User: The target is a bacterial response regulator.

Target sequence: MPQTASKNARAVQRQTARPRIVSVEDDEDVQEVLRTWLSRDYDLVVLPHGEDLIDEVQLLQPDLVMLDIGLPGPDGLLLCQRLRRLSRLATVPILIFSGRQDDEAFLSSVQAGASSFLLKPVTKEELLGRLSELLER

Starting antibody Fv, numbered sequentially along each chain: VH: EVQLQQSGPELVKPGASVKVSCKASGYTFSDPAMYWVKQSHGKSLEWIGYIVLFRGLASYNQKFKGKATLTVDKSSSTAFMHLNSLTSEDSAVYYCARNFDGAGGILDYWGQGTSVTVSS VL: DIVLTQSPASLAVSLGQRATISCKASQSVGDGEVTFLNWYQQKPGQPPKLLIYALSNLASAIPARFSGSGSGTDFTLNIHPVQEEDAATYYCQQTLNVPTTFGGGTKLEIK

In silico complex, binder last:
Amino acid sequence: MPQTASKNARAVQRQTARPRIVSVEDDEDVQEVLRTWLSRDYDLVVLPHGEDLIDEVQLLQPDLVMLDIGLPGPDGLLLCQRLRRLSRLATVPILIFSGRQDDEAFLSSVQAGASSFLLKPVTKEELLGRLSELLER
Amino acid sequence: EVQLQQSGPELVKPGASVKVSCKASGYTFSDPAMYWVKQSHGKSLEWIGYIVLFRGLASYNQKFKGKATLTVDKSSSTAFMHLNSLTSEDSAVYYCARNFDGAGGILDYWGQGTSVTVSS
Amino acid sequence: DIVLTQSPASLAVSLGQRATISCKASQSVGDGEVTFLNWYQQKPGQPPKLLIYALSNLASAIPARFSGSGSGTDFTLNIHPVQEEDAATYYCQQTLNVPTTFGGGTKLEIK
Repeated sequence: MPQTASKNARAVQRQTARPRIVSVEDDEDVQEVLRTWLSRDYDLVVLPHGEDLIDEVQLLQPDLVMLDIGLPGPDGLLLCQRLRRLSRLATVPILIFSGRQDDEAFLSSVQAGASSFLLKPVTKEELLGRLSELLER
Repeated sequence: EVQLQQSGPELVKPGASVKVSCKASGYTFSDPAMYWVKQSHGKSLEWIGYIVLFRGLASYNQKFKGKATLTVDKSSSTAFMHLNSLTSEDSAVYYCARNFDGAGGILDYWGQGTSVTVSS
Repeated sequence: DIVLTQSPASLAVSLGQRATISCKASQSVGDGEVTFLNWYQQKPGQPPKLLIYALSNLASAIPARFSGSGSGTDFTLNIHPVQEEDAATYYCQQTLNVPTTFGGGTKLEIK
């Protein structure tokens, strides 16, 4: 479900006041849950893999990025570090949204510059509450 | 407004232990970590470690492993640092601090500091 | 560990003039895109206050008379024009590598 239409048209024609969230999520069932839960309140863009994330965020200018650190391909923690390298996104909230529960993953996410994290599975209320909180900064 | 309120000064004897508290207000549980910093004699700053507030998991500067133990009480939004086996070299001001913007290790909110004095 | 060496240890600058504070790192604190070098101000009896992050970005509510610059291993904090409230100790910090480390500080006095 990646939004691969013209990147310039998308950046120029942001037509909603809703905050934009870019989510990198490879699990199709989770993608559908996210669309169902978030699309009312947010302009949600789901990327099924991290390969285009750096280019996409520069065009989309998201208000928040959600990352799964268990992604195939580019390591989600490496992607988090790369996002922090972008000066426009140095302070954009990065939410780690992952099923990984090991202590190393959480400690590494802090070093990579994550703003917050939630373990899958979560309730709708938990996710919406965390997103609202991060975006009110 | 984010505020970090630390416990008051400690005067203790060598060999004792001390527990410094850091209560966050205006803070939400979205922040990933609380950092602790030592300042000896008002001159140098040393990072002690951080604790991941959501999980209570700590990472330490190797220099402070065995000296400091970091914990958190999530229900009260309070972080704690326990210092054991105190010597005069542990006399310092200790700060808690957090990274509000998530850019690892940049500390834009600091507690007021807790003076620990170890006297014989 | 990355060692940060500040110079001078102290300086006195006349009101309205320029203060220049150096921070030298034992190795690069940049990754080719971002420089992970930050500056803090600390007045007596107060905690440190973030001034500048990622080389040259002013923290919230910090006046434009503060600026940071540099590259590689050599970094500079400039304060111009210096005002009376700028009397403080200034610290650099690197956040590229764990453990994060700080410089030894530079005390600024106003003549």

Advisor: Every structure and outcome here comes from prediction, and none from measurement.

User: The first round pairs heavy D101T with light Y53N. Heavy D101, in CDR-H3, rests against target T91, which light Y53 grazes from the framework. What happens?

Advisor: Predicted binding is stronger, and the pair becomes the incumbent, the design that later replacements build on. Heavy T101 only brushes target T91, and light N53 has no stable contact. These contacts don't explain the gain, and neither replacement can be credited alone.

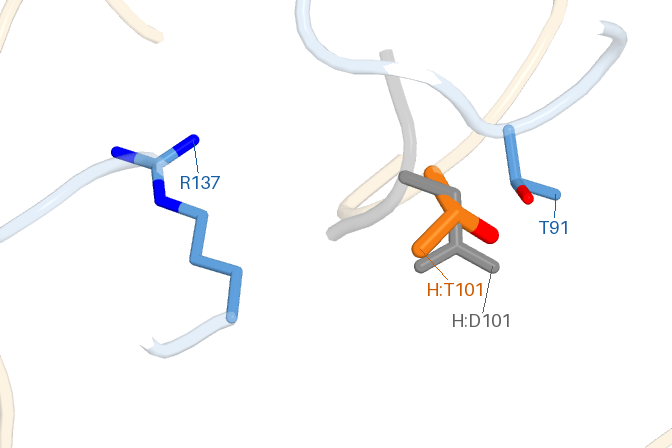
Heavy D101T near target T91 and R137, with the old side chain gray, the new one orange and target residues blue. Throughout, dashed lines are the polar contacts of just the one model drawn; the description keeps to bonds found in a majority of the models.

User: Light D31, in CDR-L1, lies against target R85 and forms a salt bridge with it. What does light D31E do?

Advisor: Predicted affinity increases greatly, so it is kept. The salt bridge persists, and nearby light E33 now meets target L86 and hydrogen-bonds to the backbone at R85 and S87. The extra methylene probably preserves the charge pair while letting the loop settle closer to the target.

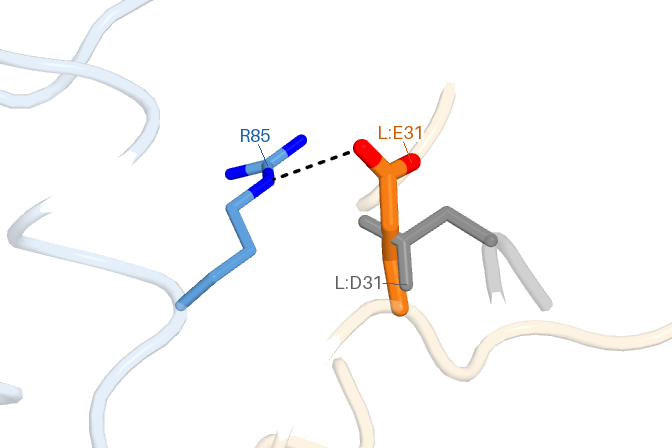
Light D31E beside target R85.

User: How about heavy T28P/G102T with light L37M? Heavy T28, in CDR-H1, hydrogen-bonds to target E133, and heavy G102 skims target R84, G113, A114 and S115. Light L37 has no lasting contact.

Advisor: This scores above the incumbent and takes its place. Heavy P28 leans on target E133, while heavy T102 and light M37 make no steady contact. In CDR-H3, heavy F100 and T101 now engage target R137, and heavy A103 meets target G113. A better-seated loop may be responsible, though no single replacement is isolated.

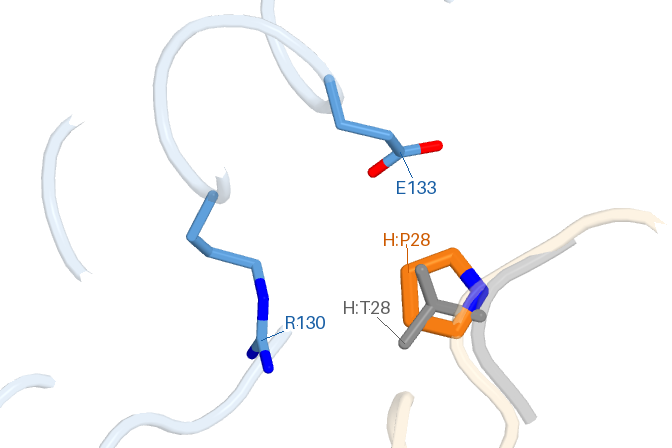
Heavy T28P near target R130 and E133.

User: Heavy R98, in CDR-H3, holds its positive charge close to target R137. How does heavy R98N fare?

Advisor: Predicted binding is about the same, and the incumbent stays. The asparagine has no stable target contact. Heavy D31 gains packing against target R137, while heavy P32 loses it against target F117, so any relief from repulsion may be offset.

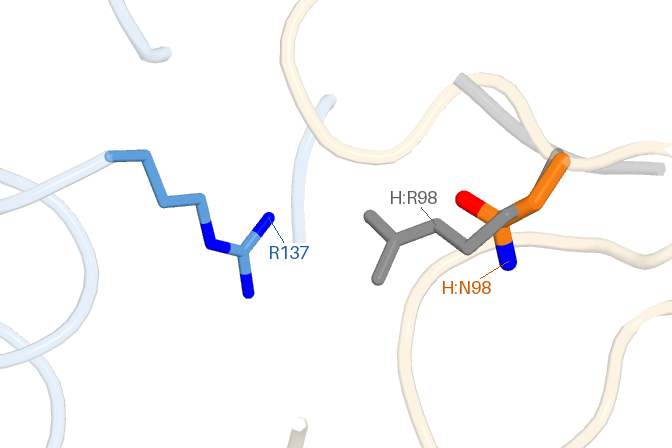
Heavy R98N beside target R137.

User: Heavy Y50, in CDR-H2, hydrogen-bonds to the backbone of target L107 and sits against V110 and Q111. What about heavy Y50E?

Advisor: It is a much poorer predicted binder. Glutamate hardly reaches those residues. Heavy V52 and S59 pick up contacts, but heavy L57 loses target L107 and light V98 loses target Q111. This largely nonpolar helix face probably suits an aromatic ring better than a charge that is costly to bury.

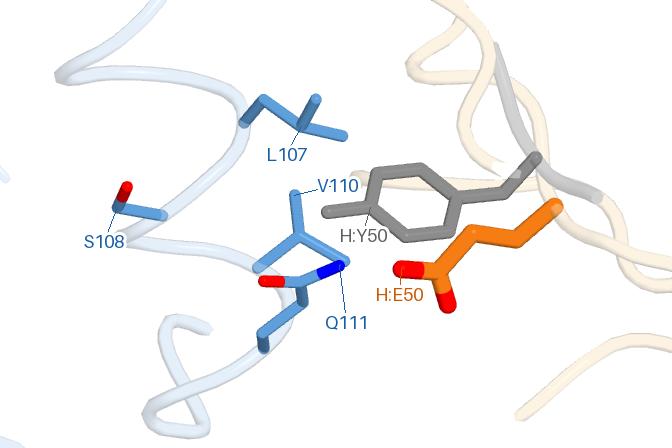
Heavy Y50E by target L107, V110 and Q111.

User: Next is heavy Y35H/A103G. Heavy Y35, in CDR-H1, grazes target V110, and heavy A103 nestles against target R84 and G113.

Advisor: Predicted affinity is essentially unchanged, so neither is adopted. Histidine still grazes target V110, while glycine loses the alanine's contacts. Heavy T101 gains hydrogen bonds to target S115 and R137 as heavy R55 and F100 lose theirs to target Q101 and R137, which suggests an even trade.

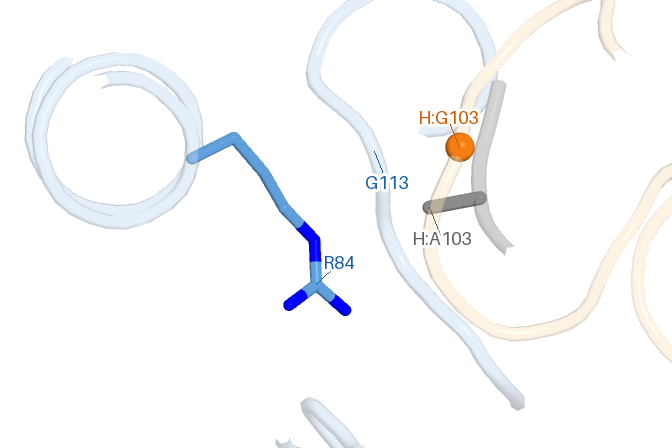
Heavy A103G near target R84 and G113.

User: What of heavy Y50E/V52I/A103D? In the incumbent, the tyrosine engages target L107, V110 and Q111, the valine touches L107, and the alanine touches R84 and G113.

Advisor: It scores far below the incumbent. Heavy I52 spreads across target F106, L107 and V110, and heavy D103 keeps target R84, but heavy E50 again makes only faint contact. Losing the tyrosine is a likely cause, since that alone is very costly; the other replacements can't be judged separately.

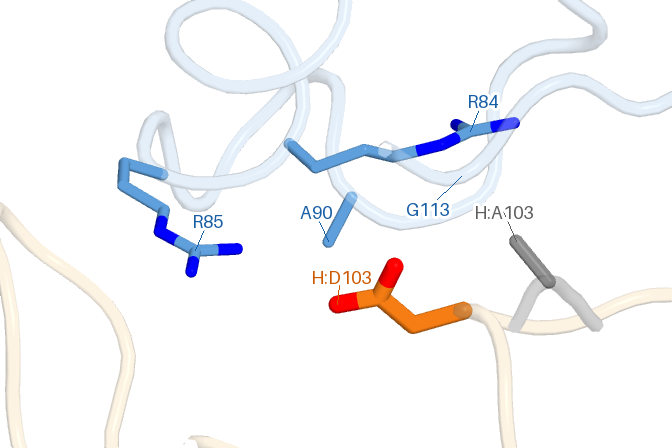
Heavy A103D among target R84, R85, A90 and G113.

User: Heavy D31, in CDR-H1, touches and hydrogen-bonds to target S116 and forms a salt bridge with R137, while sitting near the like charge of E133. And with heavy D31T?

Advisor: Predicted binding is much weaker. Threonine merely brushes target R137, and heavy T101 loses its packing there too. The aspartate's polar interactions apparently outweigh any repulsion from target E133.

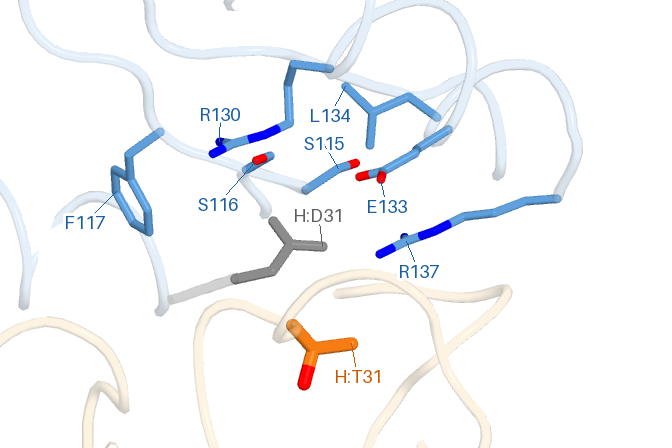
Heavy D31T near target S116, E133 and R137.

User: This round combines heavy S30E/P32F with light V34W. In CDR-H1, heavy S30 skims target R130 and heavy P32 fits against target S115 and F117. Light V34, in CDR-L1, rests on target R85.

Advisor: Predicted affinity decreases sharply. The variant can't be placed reliably on the target, so its contacts are unknown. Crowding by the larger side chains is plausible, but only a guess.

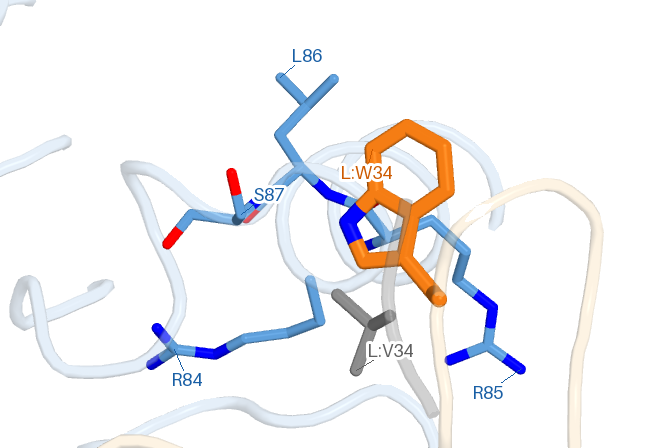
Light V34W, laid onto the incumbent's pose, by target R84, R85, L86 and S87.

User: And heavy S30T/T101G/A103G? The serine grazes target R130, the threonine lies against R137, and the alanine against R84 and G113.

Advisor: The result is a poorer predicted binder. Heavy G101 makes a backbone hydrogen bond to target S115, but heavy T30 and G103 touch the target only lightly. The glycines give up side-chain packing and may loosen CDR-H3, although heavy A103G also appears in an earlier neutral round.

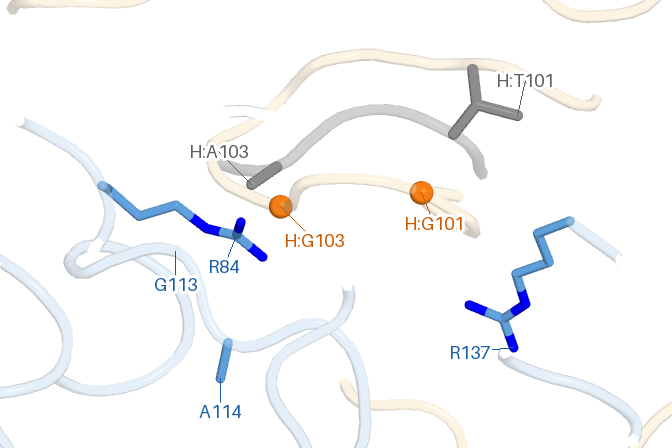
Heavy T101G/A103G near target R84, G113, A114 and R137.

User: What does heavy P32F do alone, where proline meets target S115 and F117?

Advisor: That variant scores far below the incumbent. Phenylalanine contacts target S115 and S116, and heavy D31 loses its packing and hydrogen bond with target S116. The ring probably displaces its neighbor, and the loop may also miss proline's rigidity.

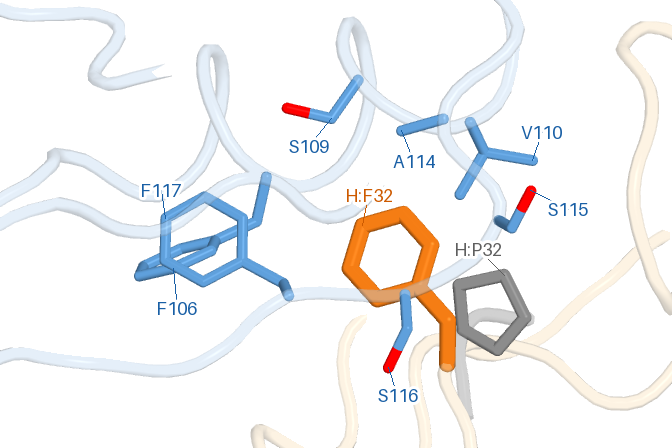
Heavy P32F among target V110, S115, S116 and F117.

User: Consider heavy A58W with light G32T. The alanine, in CDR-H2, just reaches target L107, and the glycine, in CDR-L1, just reaches target R85.

Advisor: Together they make predicted binding far weaker. Tryptophan adds no real packing, threonine has no steady contact, and light E33 loses hydrogen bonds to target R85 and S87. Glycine may permit the loop shape those bonds need, though the tryptophan could share the blame.

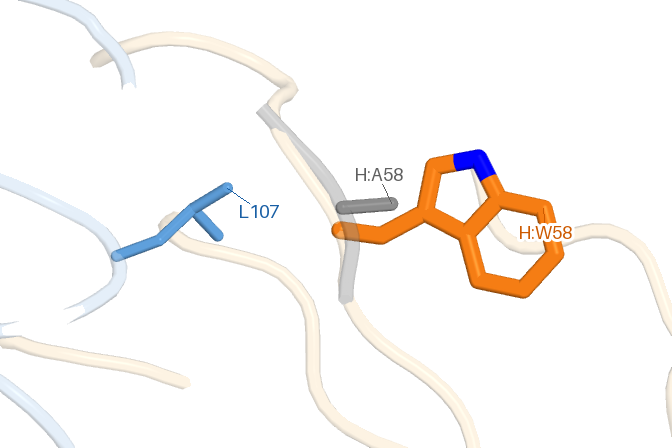
Heavy A58W beside target L107.

User: Light F36, in CDR-L1, lies against target R85, and light V98, in CDR-L3, against target Q111. How does light F36Y/V98I compare?

Advisor: There is a large decrease in predicted affinity. Isoleucine retains target Q111, but tyrosine only skims R84 and R85, and heavy T101 slips off target R137. The added hydroxyl may fit poorly, but its effect isn't isolated.

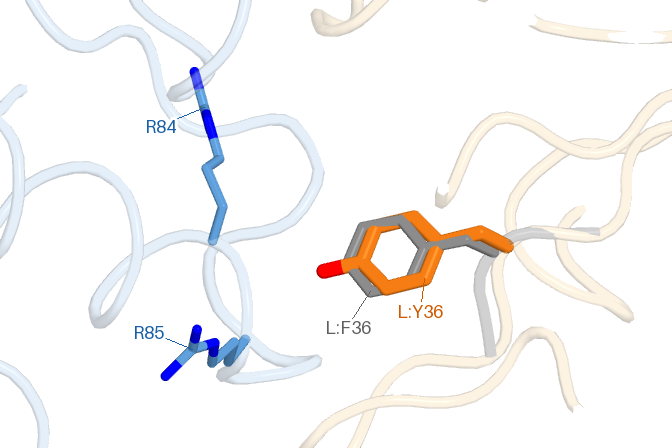
Light F36Y beside target R84 and R85.

User: What about heavy D31Y, replacing the aspartate that bonds with target S116 and R137?

Advisor: It makes a far poorer predicted binder. Tyrosine settles against target E133 instead, and target R137 loses its hydrogen bond to heavy F100 and its packing with heavy T101. As with threonine, this suggests that the aspartate holds the arginine where CDR-H3 can reach it.

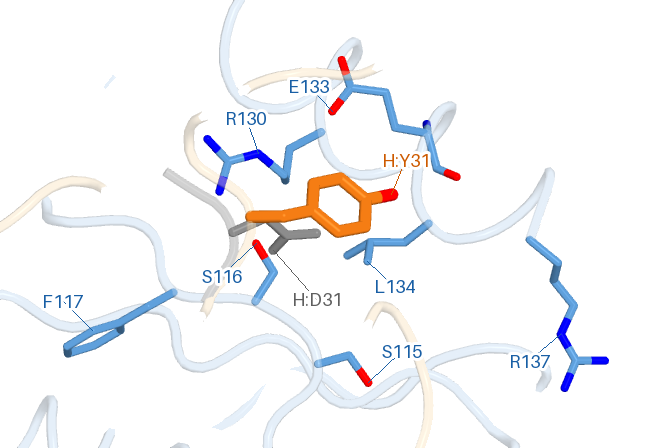
Heavy D31Y near target S116, E133 and R137.

User: Now take heavy P32A with light F36V/N57D. The proline contacts target S115 and F117, the phenylalanine contacts R85, and the asparagine, in CDR-L2, has no stable target partner.

Advisor: This falls far below the incumbent in the predictions. None of the new residues holds a contact, the pose shifts, and heavy D31 leaves target S116. Shrinking side chains in separate patches probably removes support, even though light L96 now reaches target R85.

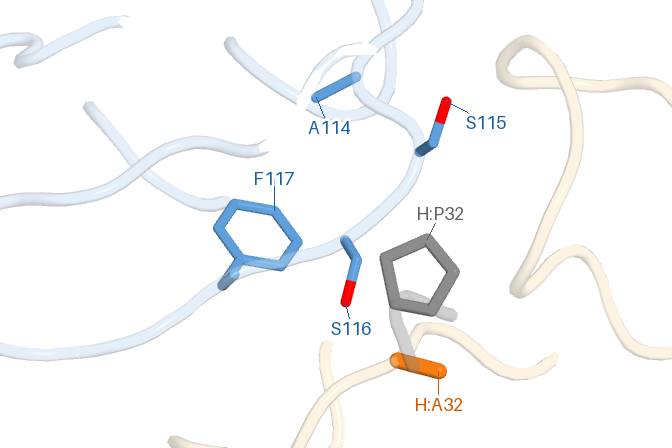
Heavy P32A by target A114, S115, S116 and F117.

User: How does heavy P28T/P32L/T101G do? Those positions touch target E133, S115 with F117, and R137, respectively.

Advisor: Predicted binding is weaker. Heavy T28 regains hydrogen bonds to target E133, heavy L32 contacts target V110, A114 and S115, and the heavy G101 backbone bonds to target S115. However, heavy D31, Y50 and A103 lose packing against target S116, Q111 and G113, respectively. The new contacts seem not to repay those losses.

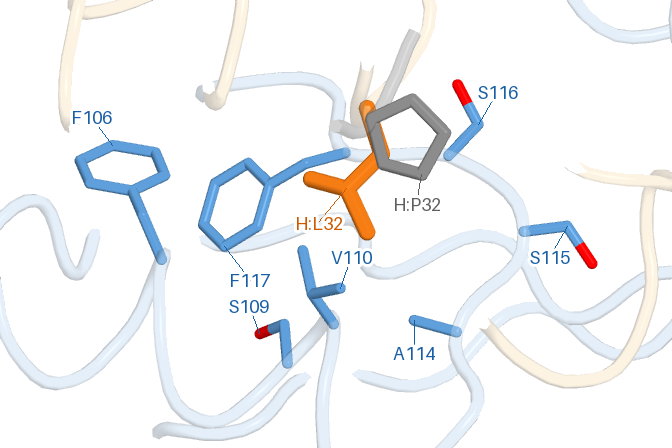
Heavy P32L among target V110, A114, S115 and F117.

User: And heavy D31V with light E33V? The aspartate bonds with target S116 and R137, while the glutamate lies along target L86 and S87 and hydrogen-bonds to R85 and S87.

Advisor: Predicted affinity decreases steeply. No dependable pose emerges, so contacts can't explain it. Valine's side chain can't supply either acid's polar interactions, which may weaken both patches.

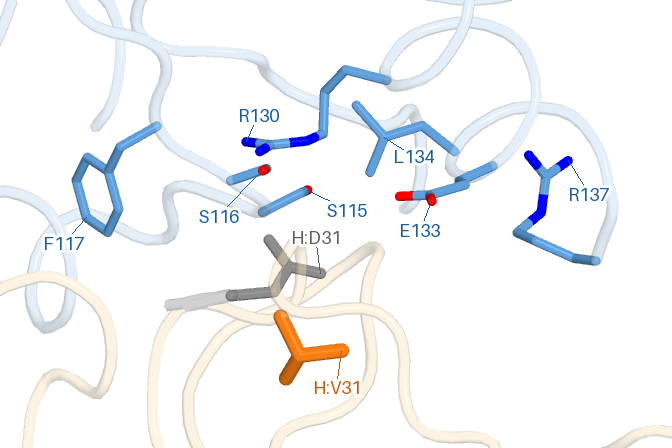
Heavy D31V near target S116, E133 and R137.

User: Which design comes out best overall?

Advisor: The incumbent from the third round, carrying heavy T28P/D101T/G102T and light D31E/L37M/Y53N, is a far better predicted binder than the start.

Its sequence: VH: EVQLQQSGPELVKPGASVKVSCKASGYPFSDPAMYWVKQSHGKSLEWIGYIVLFRGLASYNQKFKGKATLTVDKSSSTAFMHLNSLTSEDSAVYYCARNFTTAGGILDYWGQGTSVTVSS VL: DIVLTQSPASLAVSLGQRATISCKASQSVGEGEVTFMNWYQQKPGQPPKLLINALSNLASAIPARFSGSGSGTDFTLNIHPVQEEDAATYYCQQTLNVPTTFGGGTKLEIK

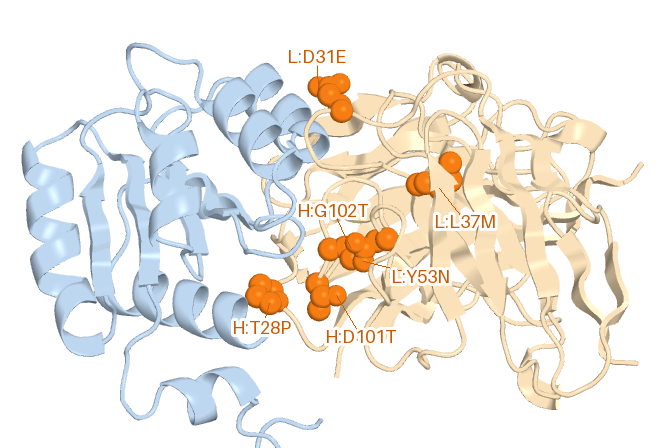
The whole final complex, with the target pale blue, the binder pale orange and side chains that differ from the start as orange spheres.

User: What does this target want from a binder?

Advisor: The predictions favor acids facing its arginines: aspartate at heavy 31 for target R137 and S116, and glutamate at light 31 for target R85. The latter is the only gain traceable to a single replacement. Around it they favor keeping light G32, E33, V34 and F36 along target R85 to S87, though that evidence comes from combined replacements.

For the target helix bearing L107, V110 and Q111, they favor tyrosine over an acid at heavy 50. Nonpolar heavy V52, F54 and L57 extend that patch, and heavy R55 pairs with target D103, but none of these is varied alone. Against target S115 and F117, compact, rigid proline is preferred at heavy 32.

The predictions argue against removing the acid at heavy 31, putting one at heavy 50, or adding bulk at heavy 32, and more tentatively against stripping CDR-H3 down to glycines.